# Side-chain choices in a minibinder for bacterial GrpE

The target is the bacterial protein GrpE: MPQKKKQEQDKAAAVNQVPQEEEASVAEKSEPSAEEVLAESQAEAQKNWDLYLRERAELENYRKRMQREKEDLARFANENLLRDMLPILDNLERAVDHAEQDQEGGLLEGVQMTLDQFRKTLERLGVVPVAAIGETFSPDCHEAMGQLESAEHAPNTVVQEMQKGYTLNDRLLRPALVMIAKAPADSSKD

The starting minibinder is: GDEEIAAFQKKLEAEVKKYDGEDGPLMLLVLASFKAMSAARPLLTKETRQRIMRVLLKSLPMMERKGASEELRRDFAKQVKELAQ

Backbone model:
């Protein structure tokens, strides 16, 4: 049984097919030879392989991008948690300040040690208080809640701190809430 | 009770040591916050304790993301809620 069941013919190969009229007809037709069919199949296989490699590279790029986005979301969430924990420190500091009026030394001393630990941990994270009392008001790190008359301080000097502000390294986590100086009413005579 | 809180605090300390890089200090802050709430509890009003509780419970998703066990997360929530009572 010949293995040449091709519908196209390879004109270079020895041909042992049905005689006579077949050769003339094939010479006039534009049907692809067996060699041409093989070349087309190989070209298609190469094209598909190139597409596969391209798609694999795109998948890897997508995977790397998704991993970076996941890491970025985690960092954002951690910063938000840190920002939300600052009120814990505020509340504990306020409780300690109130208790100093009530003379509870042993308990108060224990709480103070814990607060120092909290502050040291914040410092390790790069979280430091915003400078406020005595500074010139800066909208970059202060939020003014109002003004107080002061003869001792230049106008726009921070004279009270209502809530501590904090930075994380070079970024503001929250502004300091402050009161700023204004000129006394008496000094504005007409 | 006090023994339960102290035992849990030890568990939390051990868990925190598993974190490194930038996550370590954040977990130390969670631990310090828990310790501070526990130590300052007699000085705090109930409203203030509940406010602190709500902030501390916001750390649970972070603990899960960092691989803390479900048991530890449940224990943390339980102890924080008890401190807020």
């Amino acid at each position: 049984m010949p293995q040449k069941k091709k519908q196209e013919q390879d004109k270079a190969a020895a041909v042992n097919q049905v005689p006579q009229e077949e050769e003339a007809s094939v010479a006039e037709k534009s049907e692809p030879s067996a060699e041409e069919v093989l070349a087309e199949s190989q070209a298609e296989a190469q094209k598909n392989w190139d597409l596969y490699l391209r798609e694999r590279a795109e998948l890897e790029n997508y995977r790397k991008r998704m991993q970076r986005e996941k890491e970025d979301l985690a960092r954002f969430a951690n910063e938000n948690l840190l920002r939300d924990m600052l009120p814990i420190l505020d509340n504990l500091e306020r409780a300690v300040d109130h208790a100093e009026q009530d003379q509870e030394g042993g308990l108060l001393e224990g709480v103070q040690m814990t607060l120092d630990q909290f502050r040291k941990t914040l410092e390790r994270l790069g979280v430091v208080p915003v400078a406020a009392i005595g500074e010139t008001f800066s909208p970059d790190c202060h939020e003014a809640m109002g003004q107080l008359e002061s003869a001792e301080h230049a106008p726009n000097t921070v004279v009270q701190e209502m809530q501590k502000g904090y930075t994380l390294n070079d970024r503001l986590l929250r502004p300091a809430l402050v009161m700023i100086a204004k000129a006394p009413a008496d000094s504005s005579k007409d | 009770g006090d023994e339960e809180i102290a035992a849990f605090q030890k568990k939390l300390e051990a868990e925190v040591k598993k974190y490194d890089g930038e996550d370590g200090p954040l977990m130390l802050l969670v631990l310090a916050s828990f310790k501070a709430m526990s130590a300052a509890r007699p000085l705090l009003t109930k409203e203030t304790r509940q406010r602190i509780m709500r902030v501390l419970l916001k750390s649970l998703p972070m603990m899960e993301r960092k691989g803390a066990s479900e048991e530890l997360r449940r224990d943390f929530a339980k102890q924080v809620k008890e401190l807020a009572q």

All structures and binding effects here are inferred by computation, not observed in experiments.

## 1. Mutant V55N, K58L

With V55N and K58L, the mutant comes out behind the starting design, our first template, in the prediction. In the template's helix 3, Val55 rests against target Asp84, Met85 and Ile88, while Lys58 forms a salt bridge with Asp84. The mutant cannot be placed reliably on GrpE. Making a hydrophobic contact polar and removing a charge pair could each hurt, and the two effects are not separated. Neither mutation is kept.

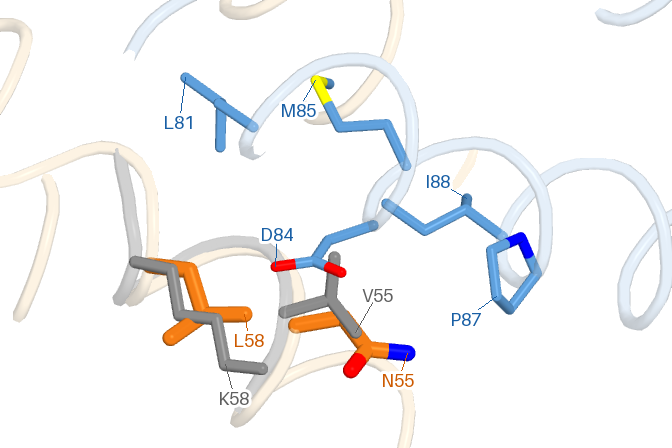
V55N and K58L overlaid on the template's pose near target Asp84, Met85 and Ile88, with old side chains gray, new ones orange and target residues blue. Each close-up shows one of several predicted models, with close polar atoms joined by dashes; the text goes by what most predictions agree on, which may be fewer bonds.

## 2. Mutant A40R

A40R is far inferior by the score and is dropped. Binder Ala40, in helix 2, touches target Val111; with arginine there, no dependable binding arrangement emerges. A long, charged side chain probably cannot fit a hydrophobic spot that accommodates a methyl group.

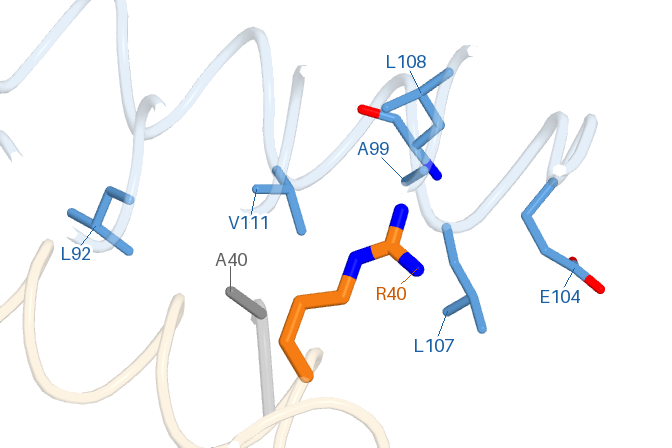
A40R with target Leu92, Leu107, Leu108 and Val111.

## 3. Mutant E22H, L43F, L56V

Combining E22H, L43F and L56V puts the mutant far behind in the prediction. In the template, binder Glu22 has no stable partner, Leu43 meets target Ala99 and Leu107, and Leu56 meets target Ile88. The mutant's placement is uncertain. Phenylalanine may crowd one hydrophobic contact while valine falls short of the other, but no single mutation can be blamed. The template stands.

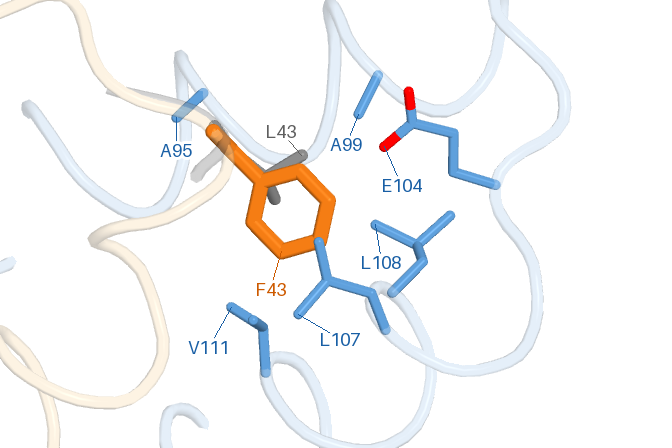
L43F overlaid on the template's pose near target Ala99 and Leu107.

## 4. Mutant R51E

R51E finishes about level with the template and is not adopted here. Binder Arg51, in helix 3, only grazes target Asn91, whereas glutamate makes a hydrogen bond to it. Such a bond may gain little because both partners could otherwise bond to water.

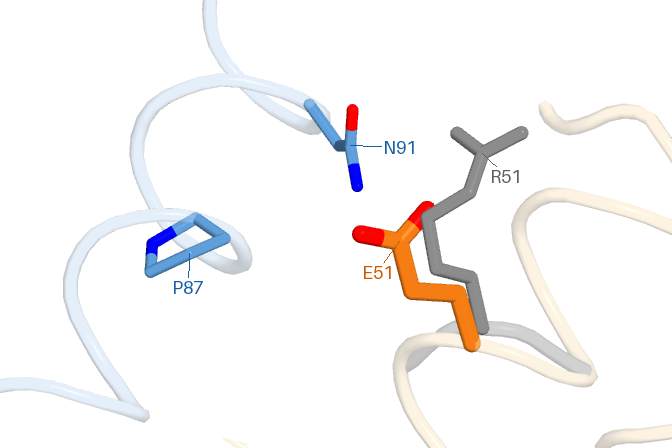
R51E beside target Pro87 and Asn91.

## 5. Mutant L26E

The prediction hardly changes with L26E, so leucine stays. Binder Leu26, in helix 2, lies against target Asn78, and glutamate turns this contact into a hydrogen bond. Meanwhile, binder Arg65 loses its own bond to Asn78, and binder Ala39 gains contact with target Thr114. One polar interaction seems simply to replace another.

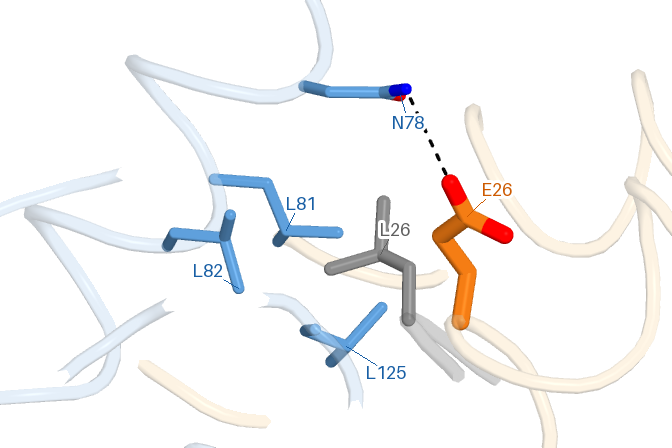
L26E with target Asn78, Leu81, Leu82 and Leu125.

## 6. Mutant P25L

P25L comes out far ahead in the prediction and becomes the template. Binder Pro25, in helix 2, contacts target Leu125. Leucine reaches both Leu125 and Arg124, and binder Leu28 now meets target Thr121. The longer side chain plausibly covers more nonpolar surface, including the hydrocarbon stem of the arginine. Replacing proline also restores a backbone NH, which may help the helix settle against the target.

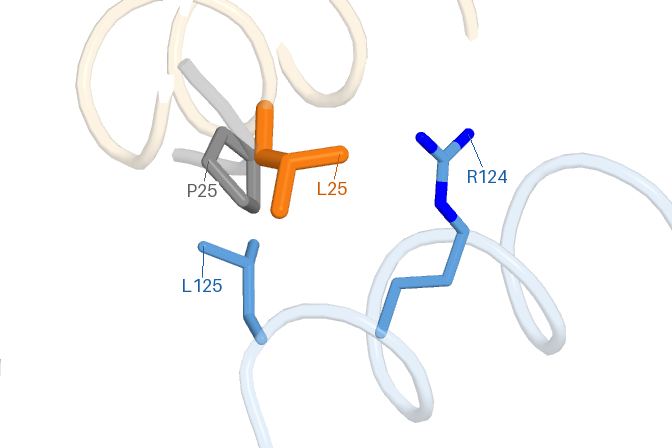
P25L beside target Arg124 and Leu125.

## 7. Mutant E22Q, L29K, A36S

E22Q, L29K and A36S together are far inferior to the new template by the score, and are discarded. Binder Leu29 normally nestles among target Met85, Phe118, Thr121, Leu122 and Leu125. Binder Ala36 touches target Thr114, and binder Glu22 just brushes target Asn78 and Leu125. No trustworthy complex is predicted for the mutant. Burying lysine's charge in a hydrophobic pocket is the likeliest cause, although the other mutations may contribute.

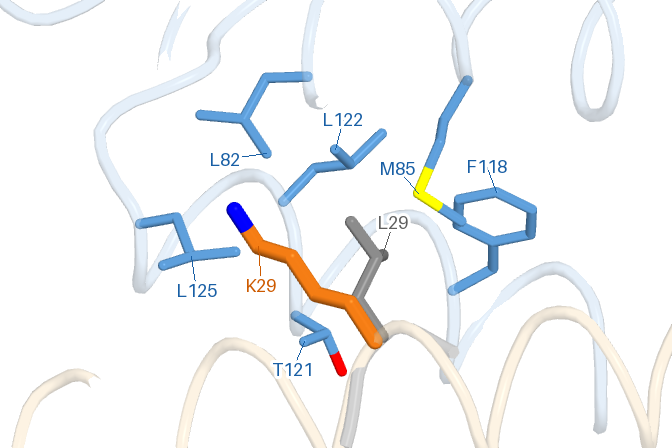
L29K overlaid on the template's pose among target Met85, Phe118, Leu122 and Leu125.

## 8. Mutant L29Q, A39M

The pair L29Q and A39M falls far behind in the prediction, leaving the template unchanged. Again, the binder finds no well-defined position. Glutamine is neutral, but its amide needs hydrogen-bond partners that the pocket around binder Leu29 probably cannot supply. Methionine may also be too bulky where binder Ala39 meets target Val111.

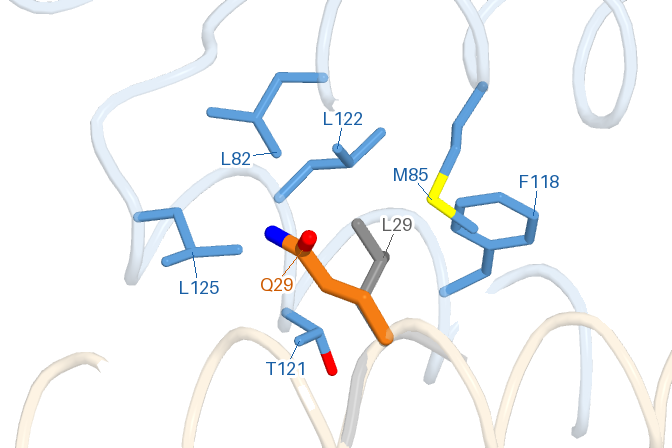
L29Q overlaid on the template's pose among target Met85, Phe118, Leu122 and Leu125.

## 9. Mutant M37I, A39R, L43Y

By the score, the mutant carrying M37I, A39R and L43Y is far inferior, and it is set aside. Binder position 37 loses a faint contact with target Leu92. Arginine at 39 exchanges packing against target Val111 for hydrogen bonds to target Thr114 and the Gly110 backbone. Tyrosine at 43 keeps target Ala99 and adds Leu107.

Contacts also shift along helix 2. Binder Leu25 and Ala36 gain target Thr121 and Leu92, respectively, while binder Leu26, Leu28 and Ser33 lose target Leu125, Thr121 and Phe118. The larger side chains may displace the helix, at a cost that new hydrogen bonds do not repay.

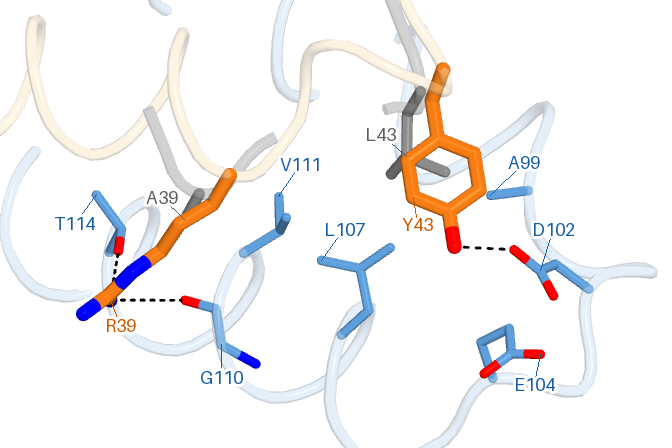
L43Y and A39R with target Ala99, Leu107, Gly110, Val111 and Thr114.

## 10. Mutant L25D, R51E

L25D with R51E is superior by the score, and both enter the template. Binder Asp25 retains leucine's contacts with target Arg124 and Leu125 and adds a salt bridge to Arg124. Binder Glu51, like the arginine before it, only skims target Asn91. Since R51E alone makes little difference in mutant 4, the new charge pair is the more plausible explanation, though that comparison uses an earlier template.

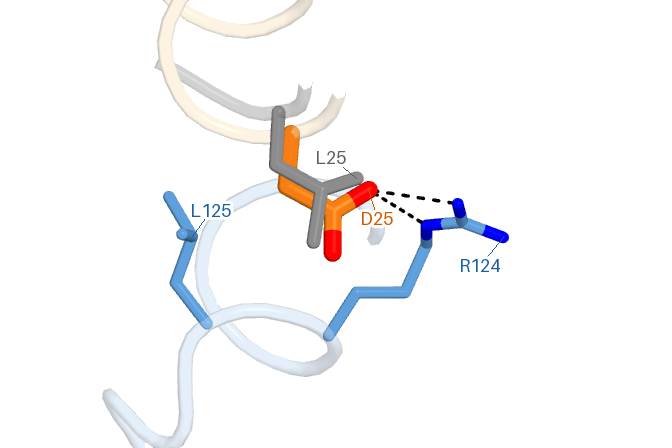
L25D beside target Arg124 and Leu125.

## 11. Mutant L26I, A40S, I52L

L26I, A40S and I52L leave the mutant far behind in the prediction, and none is retained. Each binder position keeps its target partner: 26 with Leu125, 40 with Val111 and 52 with Ile88. Binder Ile26, Leu52 and Ala36 even add target Asn78, Asn91 and Leu92, respectively. However, binder Leu28, Leu44 and Ser59 lose touch with target Thr121, Leu92 and Leu81. Altered branching, or a hydroxyl against a nonpolar surface, may disturb the fit well beyond the mutated sites.

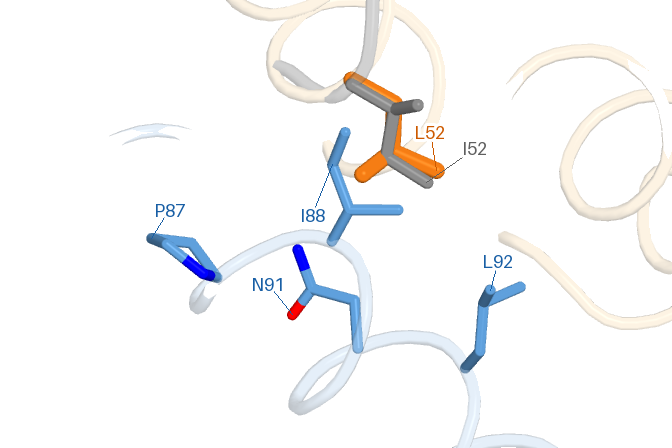
I52L with target Ile88, Asn91 and Leu92.

## 12. Mutant L28E, T45S, E51Q

The result for L28E, T45S and E51Q is roughly a tie, so the template stays. Binder position 28 trades packing against target Thr121 for a salt bridge with Arg124, while binder Asp25 stops packing against that arginine. These changes may cancel. Binder position 45, in a loop, still has no lasting contact, and position 51 remains at the fringe of target Asn91.

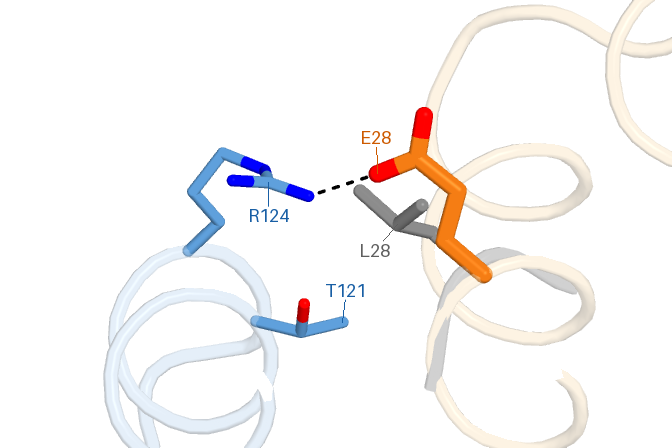
L28E beside target Thr121 and Arg124.

## 13. Mutant D25W, T48H

D25W plus T48H proves far inferior by the score and is not carried forward. Binder Trp25 still contacts target Arg124 and Leu125 but cannot form the salt bridge. Binder His48, like threonine, sits against target Asn91. Elsewhere, binder Glu22 gains a hydrogen bond to target Asn78, while binder Lys58 loses its bridge to target Asp84 and binder Ser59 leaves target Leu81. The lost charge pairs may explain the decline, with either larger side chain possibly shifting helix 3.

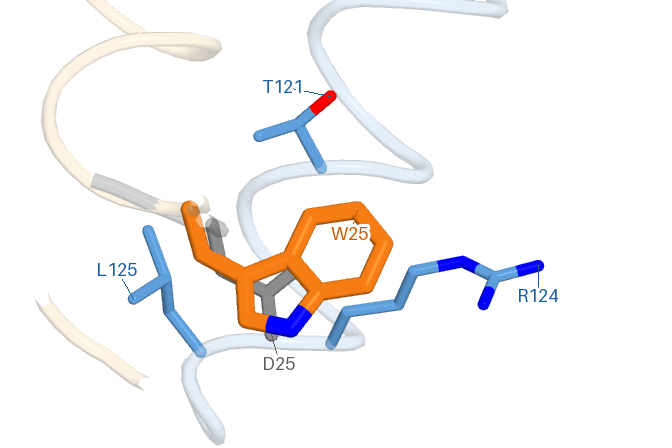
D25W with target Thr121, Arg124 and Leu125.

## 14. Mutant L29R

On its own, L29R comes out far behind in the prediction, and leucine is retained. In this template, binder Leu29 fits against target Met85, Phe118, Thr121 and Leu122; the arginine mutant yields no credible placement. This isolates position 29 and supports the inference from mutants 7 and 8 that its pocket needs a nonpolar occupant.

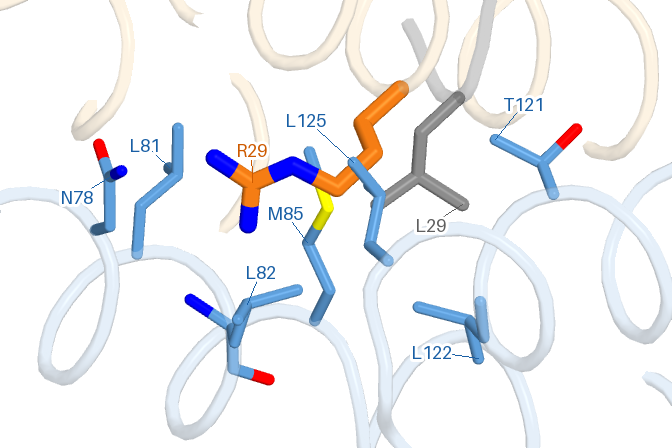
L29R with target Met85, Thr121, Leu122 and Leu125.

## 15. Mutant D25L, A32V, K66L

With D25L, A32V and K66L, the mutant comes out ahead in the prediction and becomes the template. Binder Leu25 gives up the salt bridge but stays against target Arg124 and Leu125. Binder Val32 meets target Gln117 and Phe118, as alanine does, and may fill that space better. Binder position 66 loses a marginal contact with target Asn78, and binder Leu43 loses target Gln103. The contacts do not clearly explain the gain, and no mutation can be credited alone.

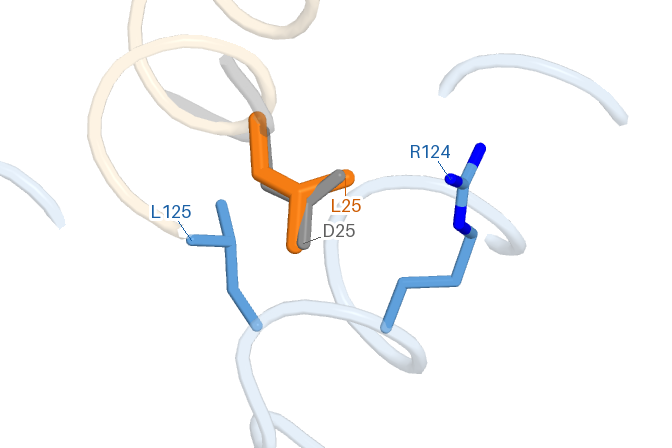
D25L beside target Arg124 and Leu125.

## The overall best design

Mutant 15 is the best of the series and is far superior to the start by the score. Its net mutations are P25L, A32V, R51E and K66L, and its interface is predicted with confidence.

Its sequence is: GDEEIAAFQKKLEAEVKKYDGEDGLLMLLVLVSFKAMSAARPLLTKETRQEIMRVLLKSLPMMERLGASEELRRDFAKQVKELAQ

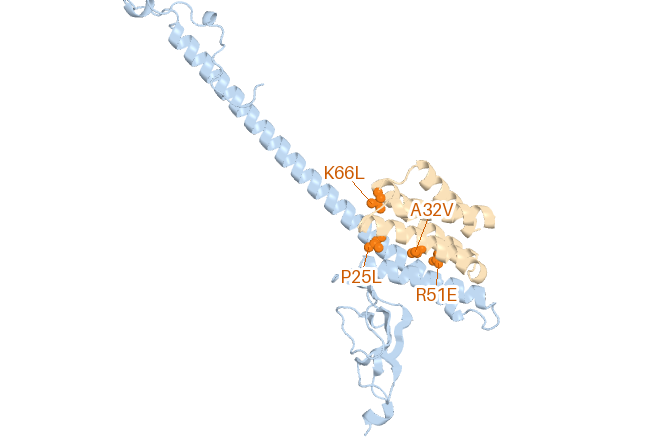
The final complex, with GrpE pale blue, the binder pale orange and side chains that differ from the start as orange spheres.

## What GrpE wants from a binder

The predictions favor a closely fitted, mostly hydrophobic face on binder helices 2 and 3. Leu29 anchors it among target Met85, Phe118 and Leu122, and every mutant with a polar or charged residue there falls far behind. Beside target Arg124 and Leu125, binder position 25 does well with leucine or aspartate, whereas designs with proline or tryptophan fare worse. Valine is compatible with position 32.

Near target Val111, the favored designs keep small alanines at binder positions 39 and 40, with Leu43 reaching target Ala99 and Leu107. On helix 3, they retain Ile52, Val55 and Leu56 around target Ile88, and Lys58 paired with target Asp84.

The predictions argue against burying charge, enlarging those alanines or assuming that similar side chains are interchangeable. Extra polar contacts at binder positions 26, 28 and 51 bring no clear computed benefit, so preserving the hydrophobic fit comes first.